Designing a minibinder against a nucleotide pyrophosphohydrolase

The site on this nucleotide pyrophosphohydrolase is a mostly helical surface where leucines and a tyrosine lie among serines, glutamates and arginines. A binder must cover the nonpolar side chains without stranding polar groups that would otherwise be satisfied by water. All structures and binding effects described here are computed, not measured.

The target sequence is: MRSHQELIRTLYLEKDSARGPSLTYLCLSEEMGELARAILNNDRENLQEEMADTLAWLFSLANVCDIDLEDAFLKKYPLSCVKCNENPCCCIMRKKGIPEEGEEEGEGDE

The starting binder, of 81 residues, is: QSPPKRAAQAAYEAHARQIFKIATSLFKAEHGLEGVKDDEELARLLKGDPAYDLFLMHVERAQKKWAEVYKIIGDKLEAAQ

Structure prediction before any mutation:
């Protein structure tokens, strides 16, 4: 993850910095729409491209916001489940496959 | 329009408003315009400003893409009835 975020920084930091958070957010929002369309149309080739583009825009936004995504991710999702401390997670399922400790809104999924 | 298509259109309109609201708040913060609370006043102050014109173009692009998405969703929900 960090090496890919650094690749995006090397390629685009000057453009991303000039763009700023508002335009970068709008580019990400547009790209999420492209991703949704690819899913809805079952277009496997386009879906692969839109997944990569979405990830690249998220790295751009993280670079503009000065966030190390690997650190943020591992803090939120360490190498084992934050609740049962197992990998794979062994929490008791309550509804629709959501772990029990995530019952309030489902942690990290929506 | 059918009920599923009306629901999808309403969901699009809510999403499009949220895109504009969030992006405008970010734009204001970037340009020191947090004191301008009224979006119509903001538009009047920035009439002809190239940075604001570019910002609005990107808002429209994002909103149009989501309009396409919600149209597909409405069509699929109708077909499932």
């Amino acid at each position: 993850m960090r090496s890919h975020q650094e690749l995006i920084r090397t390629l685009y930091l000057e453009k991303d910095s000039a763009r700023g958070p508002s335009l970068t957010y709008l580019c990400l929002s547009e790209e999420m729409g492209e991703l949704a369309r690819a899913i809805l149309n079952n277009d496997r080739e386009n879906l692969q491209e839109e997944m990569a583009d979405t990830l690249a825009w998220l790295f751009s936004l993280a670079n503009v916001c000065d966030i190390d995504l690997e650190d943020a991710f591992l803090k939120k999702y360490p190498l084992s489940c934050v609740k049962c401390n197992e990998n794979p997670c062994c929490c008791i399922m309550r509804k629709k496959g959501i772990p029990e400790e995530g019952e309030e809104e489902g942690e990290g999924d929506e | 329009q059918s009920p599923p298509k009306r629901a999808a259109q309403a969901a699009y309109e809510a999403h499009a408003r949220q895109i504009f609201k969030i992006a405008t708040s970010l734009f204001k913060a970037e340009h020191g315009l947090e004191g301008v609370k009224d979006d119509e006043e903001l538009a009047r102050l920035l009439k002809g400003d190239p940075a604001y014109d570019l910002f609005l173009m990107h808002v429209e692009r994002a909103q149009k893409k989501w309009a396409e998405v919600y149209k597909i969703i409405g069509d699929k929900l109708e077909a499932a009835q």

In the starting model, binder helix 3 runs along the target from its L23 to its L40, while binder helix 1 lies against the target's P21, S22, Y25 and L26. Mutations always refer to the binder. The starting design serves as the best design so far until a variant improves on it.

1. The L26N, V59T variant is predicted to bind about as strongly as the starting design. In helix 1, binder L26 rests against target S22 and Y25, and asparagine keeps only the contact with S22. In helix 3, threonine has nearly the shape of valine and still meets target L26. These positions appear to tolerate some polarity, but the mutations are not kept.

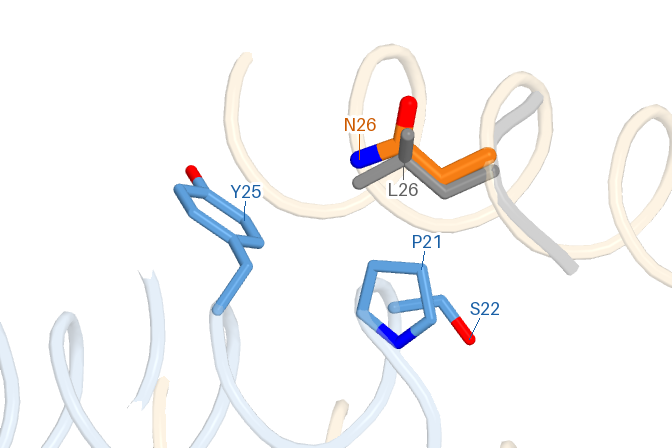
Binder L26N near target P21, S22 and Y25, with the old side chain in gray, the new one in orange and target residues in blue. In every panel, a dashed line is a polar contact in that particular model; only those that persist from model to model count as bonds in the text.

2. The H58R variant's predicted grip on the target is no tighter or looser than before. The histidine, in helix 3, lies against target L23 and L26. Arginine preserves both contacts and adds a salt bridge to target E30. The new bridge brings no evident gain, perhaps because water competes well for exposed charges. Histidine stays.

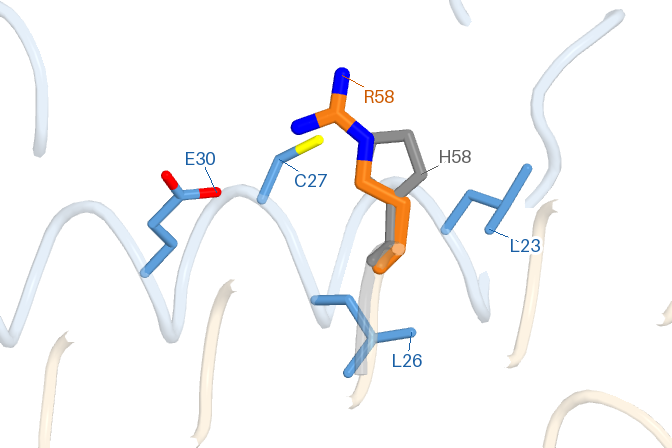
Binder H58R with target L23, L26, C27 and E30.

3. What F27R is predicted to do to binding is weaken it greatly. F27, in helix 1, only grazes target S22, yet with arginine there the binder has no reliable placement. So slight a contact does not explain the loss. The ring may instead support the binder's own fold, and it is retained.

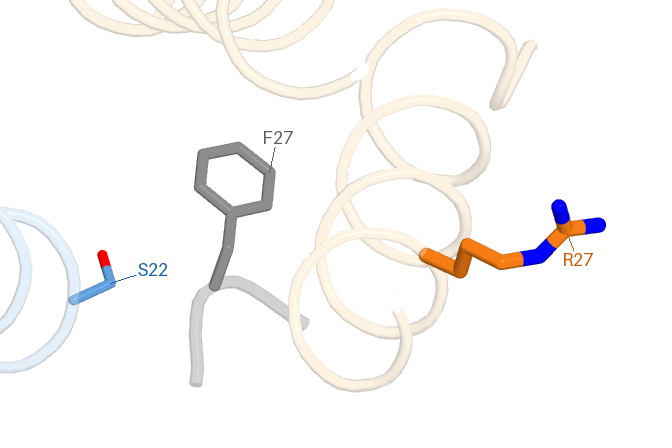
Binder F27R near target S22, with the variant laid onto the earlier design's pose.

4. The E30V, W66E variant is predicted to bind less strongly. Binder E30, in helix 1, sits against target P21 and S22 and hydrogen-bonds to both the side chain and backbone of S22. W66, in helix 3, covers target M32, G33 and A36 and hydrogen-bonds to the backbone of S29. Valine has no polar side-chain group, and glutamate is a poor substitute for a broad ring. The modelled complex becomes uncertain, and either mutation could be responsible. Both are dropped.

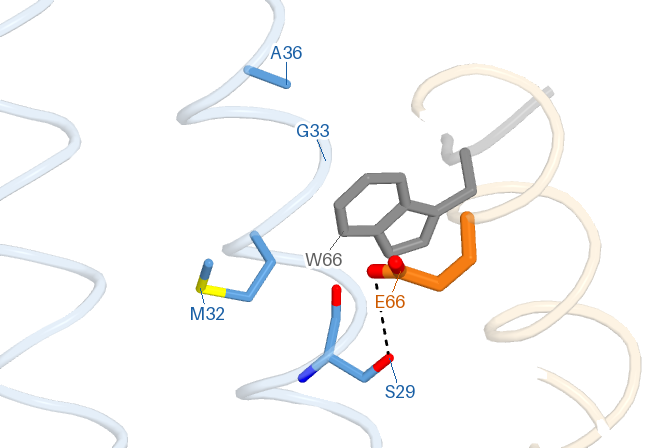
Binder W66E with target S29, M32, G33 and A36.

5. The R61N variant's computed grip is about the same as before. R61, in helix 3, forms a salt bridge with target E30, which the shorter, neutral asparagine hardly reaches. The bridge therefore seems dispensable, but removing it gains nothing, and arginine stays.

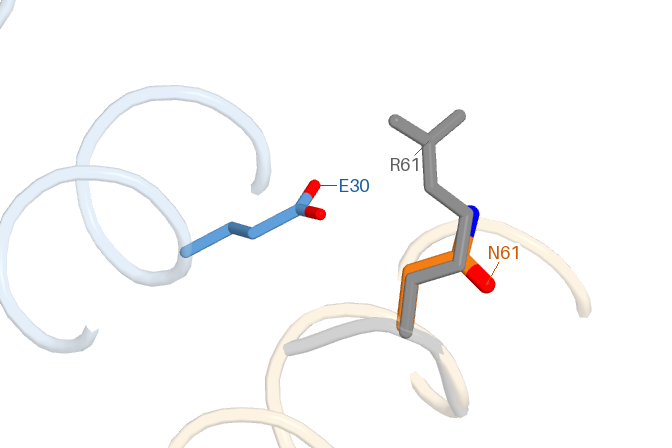
Binder R61N with target E30.

6. Pairing R61N with A62S is predicted to leave binding much as it is. The bridge to target E30 is again lost. At the next position in helix 3, alanine's contact with target E30 gives way to a hydrogen bond from serine to target S29. Since R61N alone is about neutral, the serine appears to be an even trade. Neither mutation is carried forward.

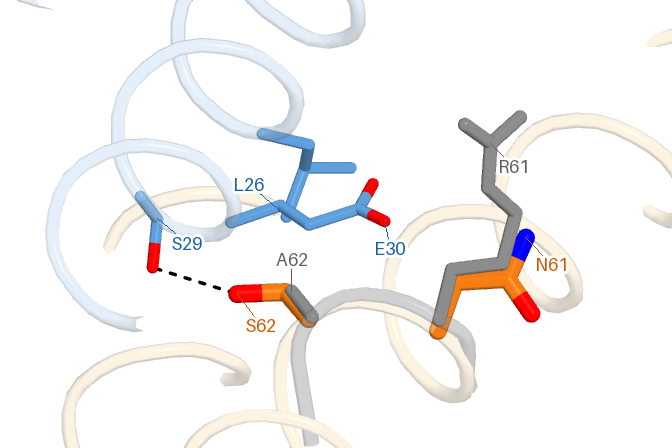
Binder A62S and R61N with target L26, S29 and E30.

7. The I19N, E68I variant is expected to bind about as strongly as the best design so far. I19, in helix 1, brushes target Y25, L26 and S29, whereas asparagine hydrogen-bonds to Y25. In helix 3, isoleucine gives up the salt bridge from E68 to target R37. Binder K65 also loses its contact with target G33 and its proximity to the like charge of R37. Gains and losses may cancel, or all may be small. The pair is set aside.

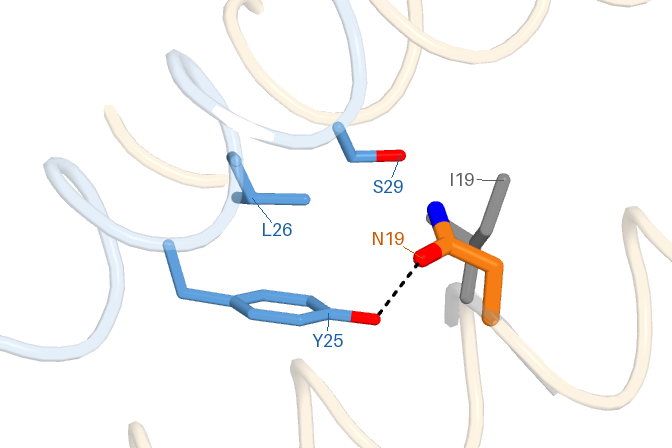
Binder I19N with target Y25, L26 and S29.

8. The E30A variant's predicted grip is looser than before. Alanine removes the carboxylate that hydrogen-bonds to target S22, along with much of the side chain lying against target P21, and the binder no longer settles into a dependable position. This single mutation suggests that binder E30 is an anchor, and the glutamate stays.

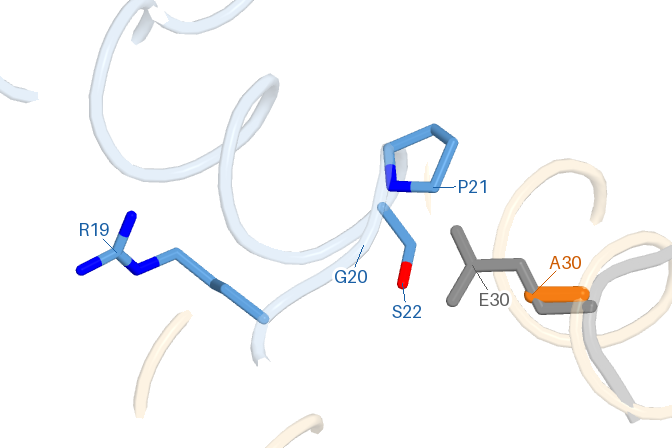
Binder E30A with target R19, G20, P21 and S22, the variant laid onto the earlier design's pose.

9. What A23W does to modelled binding is weaken it. The methyl group of A23, in helix 1, fits against target Y25 and L26. With tryptophan, the arrangement of the two proteins is uncertain. A large ring can bury more surface only if there is room for it, and here there is probably too little. Alanine is kept.

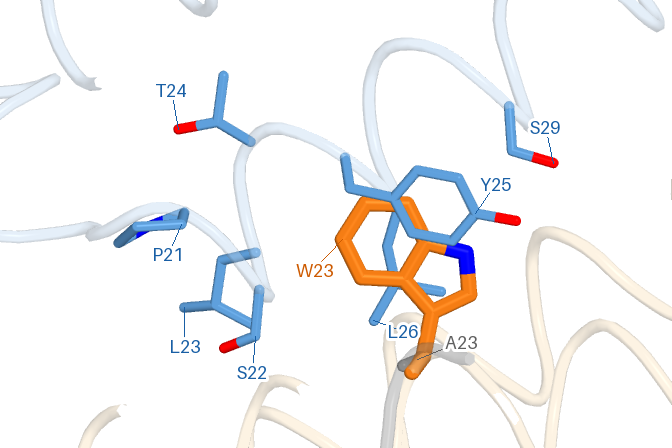
Binder A23W with target P21, S22, L23, T24, Y25, L26 and S29, the variant laid onto the earlier design's pose.

10. The E30N variant is computed to bind less strongly. Asparagine can form hydrogen bonds, but it is shorter than glutamate and uncharged, and no well-defined complex emerges. Together with the alanine result, this suggests that target S22 calls for glutamate's reach, its charge or both. The mutation is discarded.

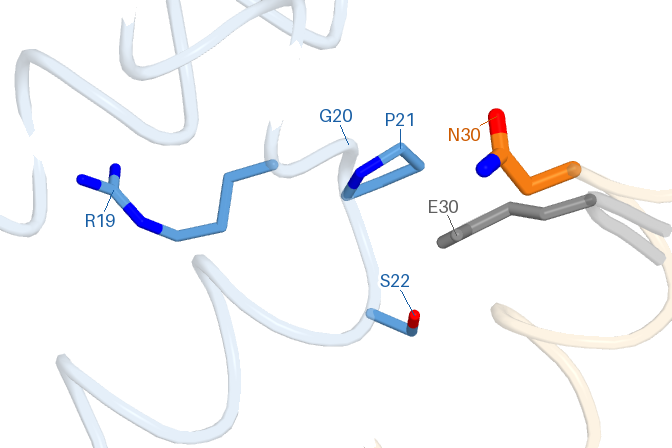
Binder E30N with target R19, G20, P21 and S22.

11. The H58V variant's grip is expected to be looser than before. Histidine and arginine both reach target L23 and L26 from this position, but with valine the binder's placement is doubtful. Although valine is more hydrophobic, it is short and branches close to the backbone, so it probably cannot span the same gap. It is not adopted.

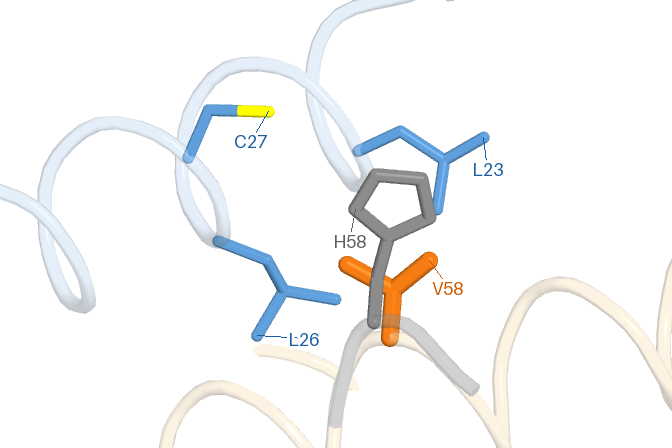
Binder H58V with target L23, L26 and C27.

12. The effect of L54Q on predicted binding is to leave it about as it is. Leucine and glutamine both touch target L23 from this position in helix 3. The methylene groups of glutamine may supply enough contact while its amide remains in water. With nothing gained, leucine stays.

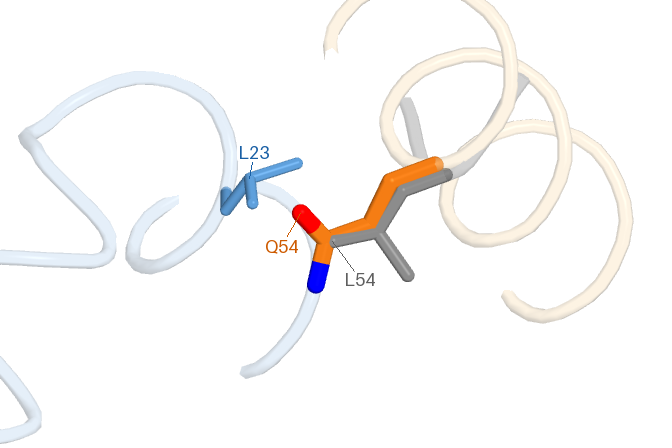
Binder L54Q with target L23.

13. The F55I variant is predicted to bind less strongly. F55, in helix 3, presses against target S22, L23 and L26. Isoleucine is also nonpolar, but it is smaller and branched at its first side-chain carbon, and the variant finds no convincing fit. Size or shape seems to matter here, so the ring is kept.

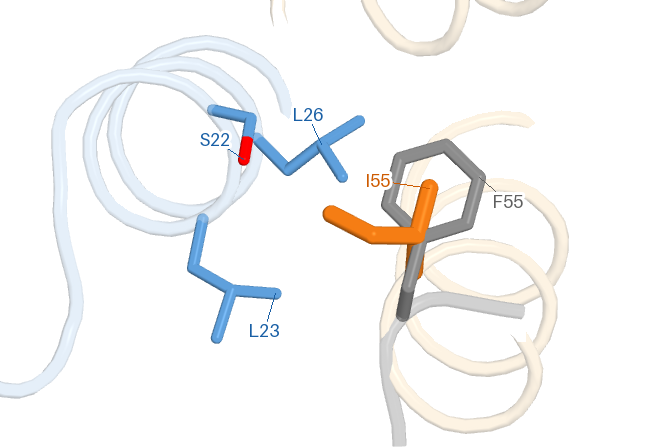
Binder F55I with target S22, L23 and L26.

14. The F55L variant's modelled grip is looser than that of the best design so far. Leucine suits a helix better than isoleucine does, yet it too leaves the complex poorly defined. The shared loss points to the broad, flat ring of phenylalanine as the feature needed against target S22, L23 and L26. F55 remains.

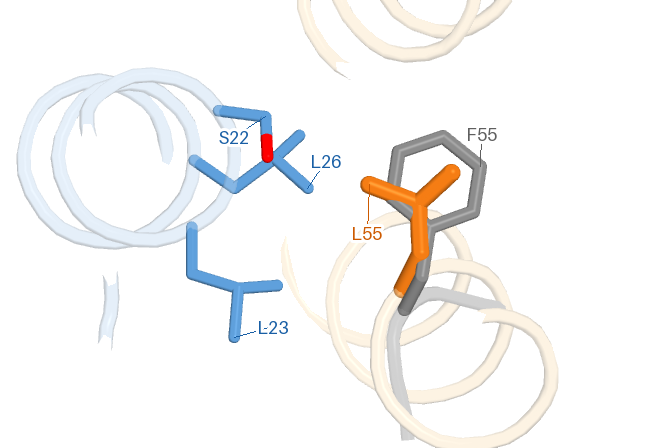
Binder F55L with target S22, L23 and L26.

15. What K47E is predicted to do to binding is strengthen it. Position 47 lies in a binder loop, and neither lysine nor glutamate makes a lasting contact with the target, so contacts do not explain the gain. Reversing the charge might affect the loop's conformation or longer-range electrostatics. This variant becomes the best design so far.

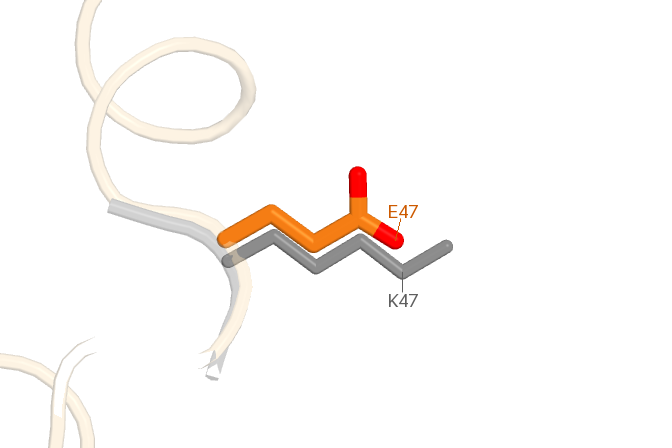
Binder K47E, with no target residue close enough to be drawn.

16. Adding R44E gives a variant that is expected to bind less strongly than the K47E design. This position, in helix 2, has no persistent target contact before or after mutation, and the cause of the loss is unclear. The positive-to-negative swap at position 47 has the opposite effect, which argues against a simple rule that more negative charge helps. K47E is carried forward alone.

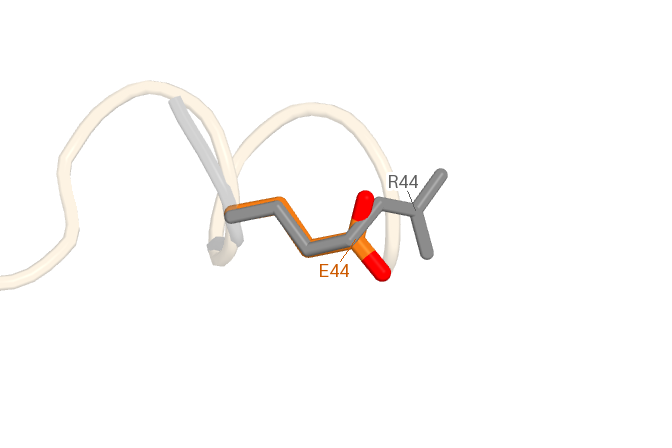
Binder R44E, with no target residue close enough to be drawn.

17. The I22T, H58F variant's predicted grip is far tighter than that of the K47E design. In helix 1, threonine keeps isoleucine's contact with target Y25. In helix 3, phenylalanine retains histidine's contacts with target L23 and L26 and extends to C27. Binder L26 also gains a contact with target P21. A larger, nonpolar ring plausibly suits this hydrophobic patch, but neither mutation is tested alone, so the gain belongs to the pair. Both are kept.

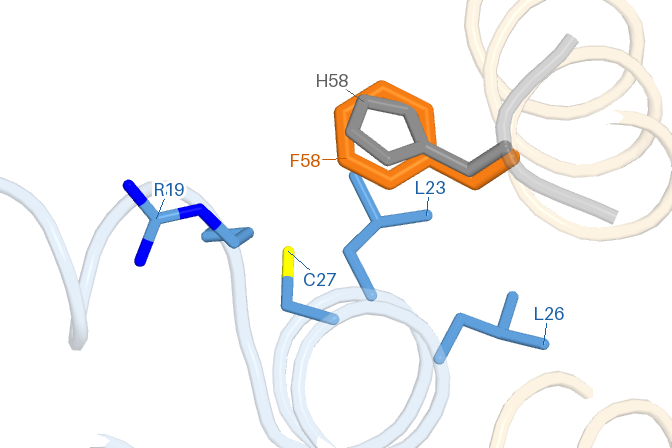
Binder H58F with target R19, L23, L26 and C27.

The best design overall carries I22T, K47E and H58F, and is predicted to bind far more strongly than the starting design, with a confidently modelled interface.

Its sequence is: QSPPKRAAQAAYEAHARQIFKTATSLFKAEHGLEGVKDDEELARLLEGDPAYDLFLMFVERAQKKWAEVYKIIGDKLEAAQ

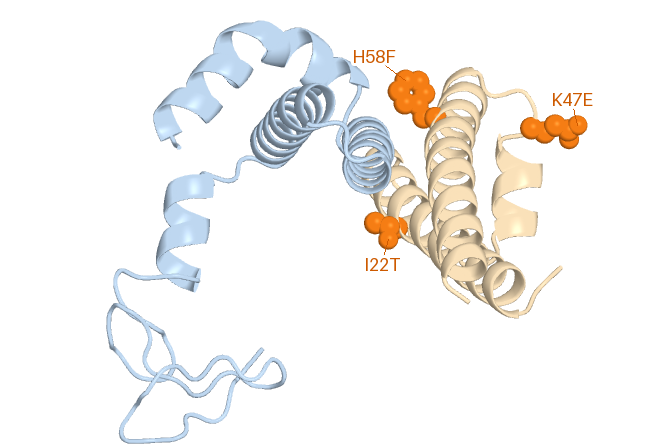
The whole final complex, with the target in pale blue, the binder in pale orange and the side chains that differ from the start as orange spheres.

Against this target, the predictions favor broad nonpolar cover for its L23, L26 and C27, supplied by phenylalanines at binder positions 55 and 58, the latter accompanied by T22. They favor glutamate at binder position 30 to hydrogen-bond with target S22, and a small residue at 23 against target Y25 and L26. Binder F27, R44 and E47 are also preferred, for reasons their contacts do not reveal. Farther along, binder W66, V69, I72, I73 and K76 cover the target from M32 to L40, and K65 pairs with target E34, though none of these is tested alone.

Binder positions 19, 26, 54, 59, 61, 62 and 68 tolerate the substitutions tried, and an extra salt bridge or hydrogen bond brings no assured gain. The predictions argue against smaller aliphatic residues at 55 or 58, shorter uncharged residues at 30, a bulky ring at 23, arginine at 27 and glutamate at 44.